Student: An arginine stands out among the leucines and isoleucines of a largely helical site on our target, the HTH-type transcriptional regulator SinR.

The target sequence is: MEINEAFGIRLRQLRKAKGWSLLELSVRSNVNHNYLCDLENGRRNPTLAILYRISSAFDITLSSLLLGIELIQ

The starting minibinder, 90 residues long, is: MSVDEAFERFKAESKALSDEEVFEALEELKDLSPKEIGRRVKRDYGFSKKDTLNLYFLLDAIAIEEGIEYSLENFKEIIERFIELKRERQ

Here is the predicted structure of the unmutated complex.
Amino acid sequence: MEINEAFGIRLRQLRKAKGWSLLELSVRSNVNHNYLCDLENGRRNPTLAILYRISSAFDITLSSLLLGIELIQ
Amino acid sequence: MSVDEAFERFKAESKALSDEEVFEALEELKDLSPKEIGRRVKRDYGFSKKDTLNLYFLLDAIAIEEGIEYSLENFKEIIERFIELKRERQ
Repeated sequence: MEINEAFGIRLRQLRKAKGWSLLELSVRSNVNHNYLCDLENGRRNPTLAILYRISSAFDITLSSLLLGIELIQ
Repeated sequence: MSVDEAFERFKAESKALSDEEVFEALEELKDLSPKEIGRRVKRDYGFSKKDTLNLYFLLDAIAIEEGIEYSLENFKEIIERFIELKRERQ
């Protein structure tokens, strides 16, 4: 499984768990709505800064955000 | 989200796996490293790569709900907590 595909699955699960639309996640993370859509569909490689914003929006650590993604590789 | 909601979402994404298969796998494998758990569920329990990734995400959701740090060191604790909670609810 490609790492960006795995991240897209992770992002969608976290967002759905919060009951957030992509627009809500965009506001909370200060990440562009279309960028987030591309991430969820595995079409974009996130920067470190983008990962940090996302983890902060969900109130989790970068380690928590990424651990399952690392483990499946 | 609650533990029950997290497990229902996991089952919706992993329809080929029965509740019994998931719990049998976790009971058997909980003492192994997190990475070896992933290899063994694929090899011995028919998990796809996606099922295995979703299992890791289920355990994270459980860790969050139970206030346990989601880390390599706590993986066994998270698994044991999940098993305990499901037994209590039957």

How do they meet?

Tutor: That arginine, target R10, forms a salt bridge with D60 on binder helix 4, which also lays T52, L53, Y56 and F57 across the site. All structures and outcomes here come from a prediction model, and real binding may differ. Each variant carries mutations in the binder and is compared with the reference, the best design so far.

Student: What does P34R do in helix 3?

Tutor: It is predicted to bind much more weakly. The proline rests against target L71, whereas the arginine variant has no reliable placement. A long, charged side chain probably suits that leucine less than a compact, nonpolar ring.

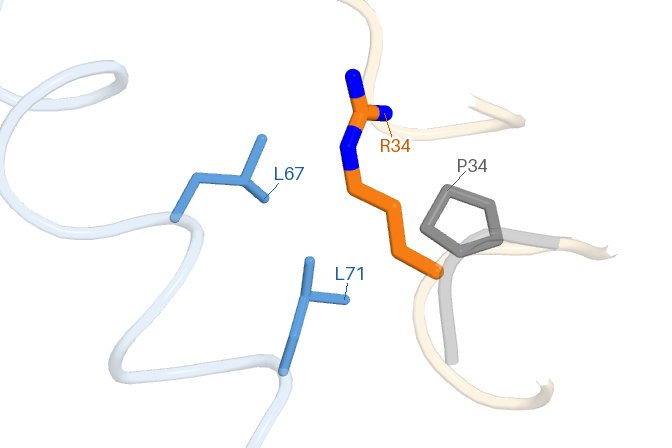
P34R laid onto the reference pose near target L67 and L71, with the old side chain gray, the new one orange and target residues blue. The close-ups each come from a single predicted structure, whose polar contacts are dashed; the text goes by what most predictions agree on, which may be fewer bonds.

Student: And Y56M, in helix 4?

Tutor: A large predicted loss. The tyrosine covers target G68, L71 and I72, and with methionine the docking becomes uncertain. Glycine leaves room on a helix surface, which a broad ring may fill better than a flexible chain.

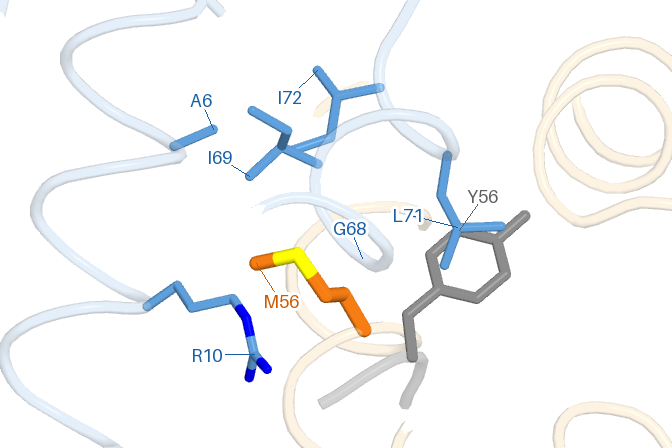
Y56M with target residues including G68, L71 and I72.

Student: What about L53F, one turn away?

Tutor: This variant is predicted to bind far more weakly. The leucine nestles among target M1, A6, I9 and I72, but phenylalanine yields no convincing complex. Both are hydrophobic, so size or shape is the likely problem.

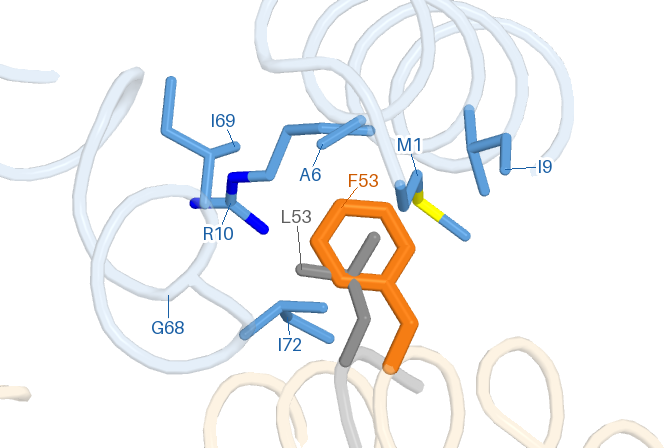
L53F with target residues including M1, A6, I9 and I72.

Student: How does R9I fare in helix 1?

Tutor: Predicted binding is essentially unchanged, so the starting design remains the reference. The arginine leans on target K16, while isoleucine finds no lasting partner. Binder K50 picks up target I9, which may compensate.

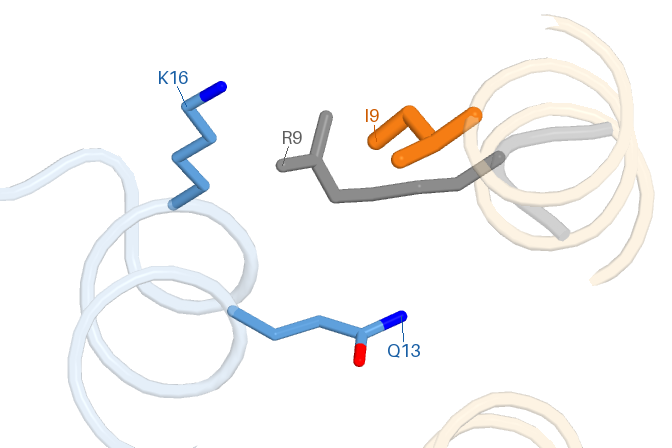
R9I near target Q13 and K16.

Student: What happens with F57S in helix 4?

Tutor: The predicted loss is large. Phenylalanine lies against target I9, R10 and Q13, and the serine variant cannot be placed with confidence. Even polar arginine and glutamine have carbon stems that a ring can cover, and serine is presumably too small for that.

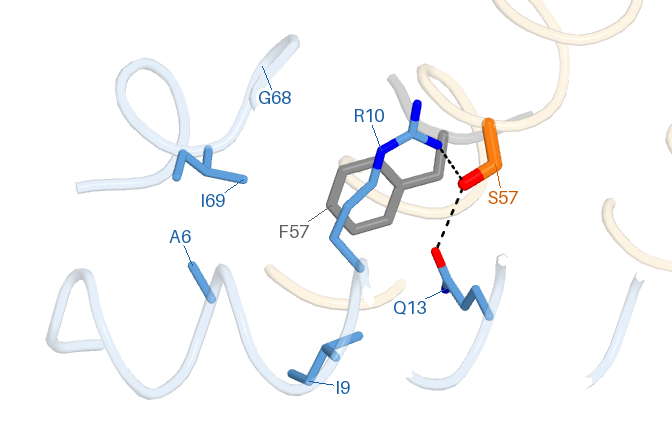
F57S with target residues including I9, R10 and Q13.

Student: And Y70T, in the loop after helix 4?

Tutor: It is predicted to bind much more weakly. Tyrosine reaches target S64 and L67, while threonine leaves the binding arrangement unresolved. The hydroxyl survives the swap, which suggests that the ring's reach and surface matter.

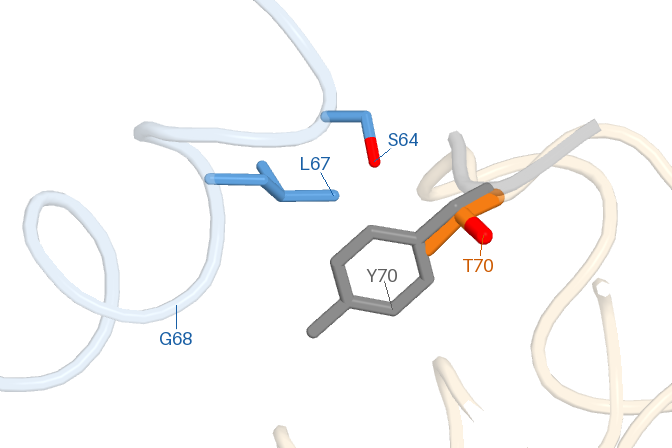
Y70T laid onto the reference pose near target S64, L67 and G68.

Student: What about K35E/F57E, in helices 3 and 4?

Tutor: That is a predicted loss. Binder K35 only grazes target E70, L71 and Q73, while F57 covers target I9, R10 and Q13, and the variant has no dependable pose. Losing the ring fits the serine result, though a negative charge near target E70 could contribute too.

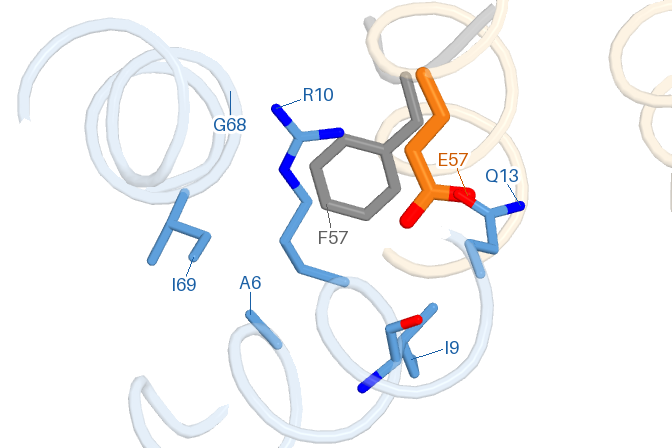
F57E laid onto the reference pose, with target residues including I9, R10 and Q13.

Student: How about K42L/L72A, in helices 3 and 5?

Tutor: This pair is predicted to bind more tightly and becomes the reference. Binder K42 brushes target I72, while its replacement has no consistent partner. Binder L72 sits against target L67, which alanine only skims. These thinner contacts don't explain the gain, and neither mutation can be credited alone.

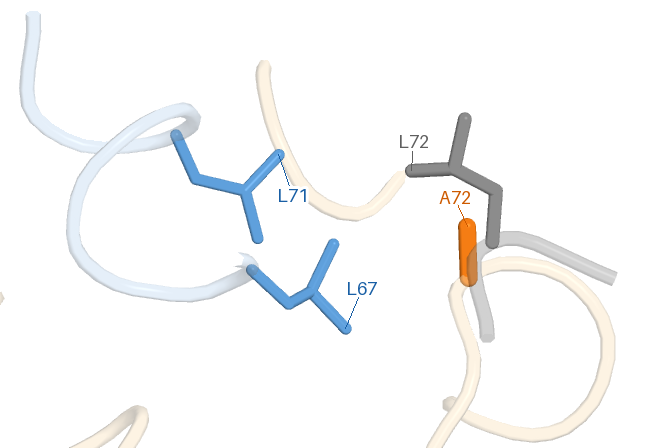
L72A near target L67 and L71.

Student: On that background, what does R9V do?

Tutor: It is predicted to bind more weakly. Arginine's now faint contact with target K16 gives way to a faint one between valine and target Q13. Valine may be too short to cover either usefully.

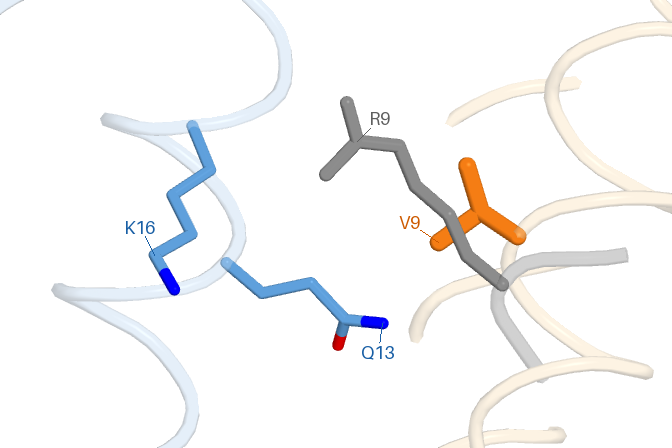
R9V near target Q13 and K16.

Student: And K49F, in helix 4?

Tutor: A large predicted loss. The lysine lies along target M1, and with phenylalanine no trustworthy pose emerges. A flexible chain with a charged tip may fit this spot better than a rigid ring.

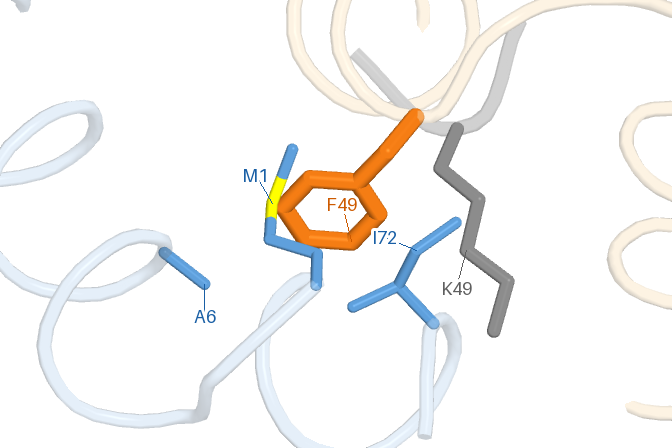
K49F laid onto the reference pose near target M1, A6 and I72.

Student: What does R9Y do?

Tutor: It is predicted to bind much more tightly, and joins K42L/L72A in the reference. Where arginine hardly reaches target K16, tyrosine settles against target Q13. Binder L42 and K49 also gain contact with target I72, and binder F75 with target L67. A long, flat side chain may cover the glutamine as isoleucine and valine cannot, helping to seat the whole binder.

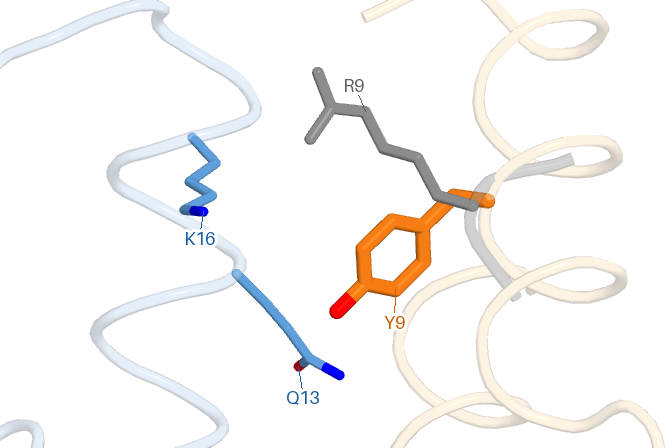
R9Y near target Q13 and K16.

Student: How does K49I/F75M fare, in helices 4 and 5?

Tutor: The predicted loss is large. Binder position 49 trades target M1 and I72 for E2, and methionine only skims target L67 and L71, which the phenylalanine covers. Binder L42 loses target I72 and binder L53 loses target M1. New contacts, from binder K50 to target I9 and binder L53 to target Q13 and G68, apparently don't compensate. Either mutation could be responsible.

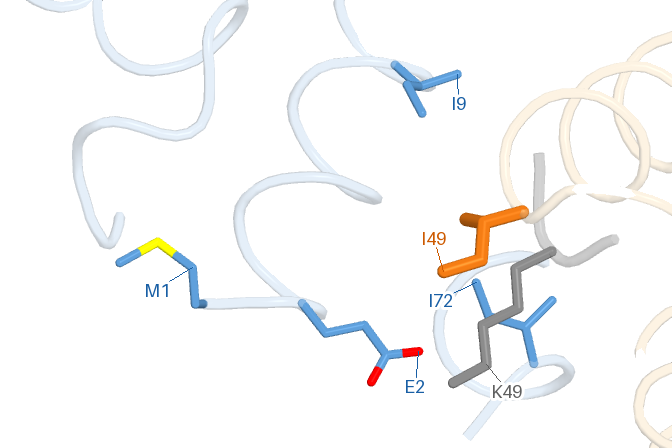
K49I near target M1, E2, I9 and I72.

Student: What about L53R/D60E, both in helix 4?

Tutor: This variant is predicted to bind far more weakly. Glutamate keeps the salt bridge to target R10, but arginine retains only target I72 from the leucine's hydrophobic cluster. Binder Y9, L42 and K49 lose contacts too, although binder Y70 gains a backbone hydrogen bond with target S64. Charge in a nonpolar hollow is the likelier cause, but the mutations aren't separated.

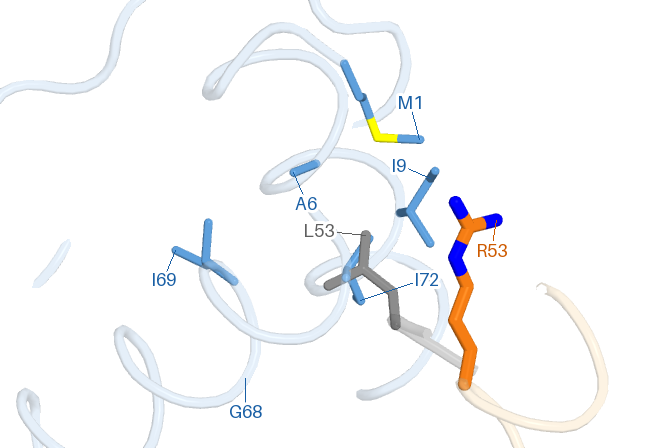
L53R with target residues including M1, A6, I9 and I72.

Student: And T52V, in the same helix?

Tutor: A predicted loss. Valine meets target I72 as threonine does, yet binder L42 and Y56 lose that residue, and binder F75 loses target L71. Replacing a hydroxyl with a methyl may shift how the helices sit.

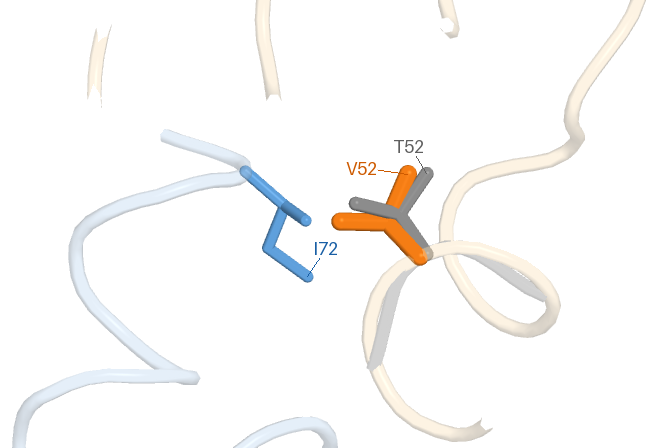
T52V beside target I72.

Student: What happens with A61I, further along helix 4?

Tutor: It gives a predicted gain and is carried into the reference. Alanine has no regular contact with the target, while isoleucine just reaches target A17. Extra nonpolar surface may help, though so light a touch is an incomplete explanation.

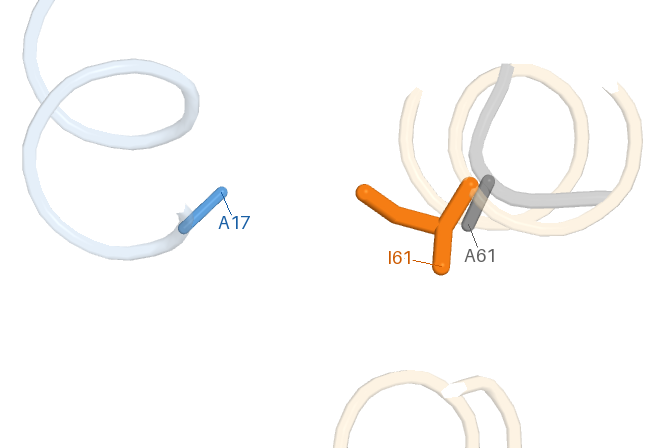
A61I beside target A17.

Student: How about E69N, in the following loop?

Tutor: It is predicted to bind much more weakly. Glutamate grazes target T61, and asparagine holds no contact. Binder Y70 loses target S64 and binder F75 loses target L67 and L71, while binder Y9 gains target K16 and binder K50 gains target I9. The glutamate may help position the loop and helix 5.

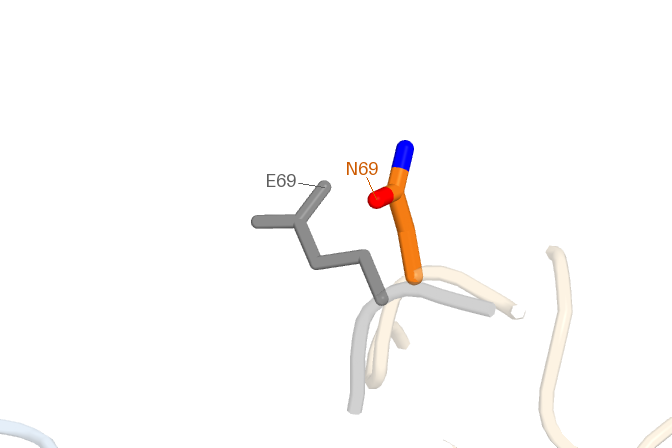
E69N with the old binder laid onto the new pose and no target residue close enough to draw.

Student: Which design is best overall?

Tutor: The one carrying R9Y/K42L/A61I/L72A. It is predicted to bind much more tightly than the start, with a confidently modelled interface.

Its sequence is: MSVDEAFEYFKAESKALSDEEVFEALEELKDLSPKEIGRRVLRDYGFSKKDTLNLYFLLDIIAIEEGIEYSAENFKEIIERFIELKRERQ

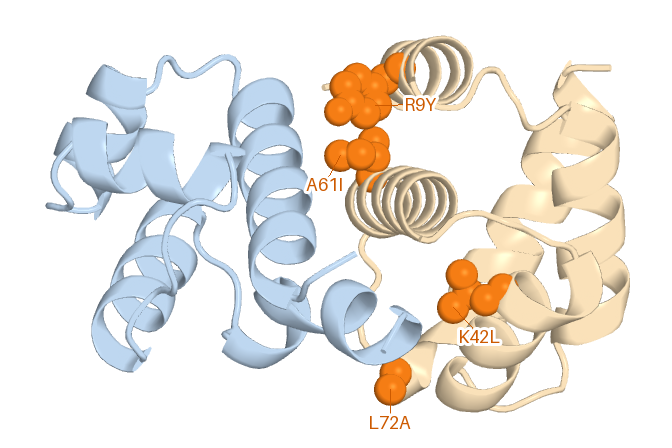
The final complex, with the target pale blue, the binder pale orange and side chains that differ from the start as orange spheres.

Student: So what does this target want from a binder?

Tutor: The predictions favor a central helix with closely fitted side chains: leucine at binder position 53 for target A6, I9 and I72, tyrosine at 56 for target G68, L71 and I72, and phenylalanine at 57, which ends up against target Q13 and A17. Binder D60 pairs with target R10 and binder N54 hydrogen-bonds to target Q13, though no variant isolates either contribution.

Around that core, they favor binder P34, Y70 and F75 over target L67 and L71, tyrosine at binder position 9 against target Q13, and isoleucine at 61 near target A17. They also favor the K42L/L72A pair and keeping binder K49, T52 and E69, so more hydrophobicity is no general recipe. The binder changes to avoid are removing the interface's aromatic rings, putting a bulky ring at 49 or 53, and placing arginine at 34 or, probably, 53.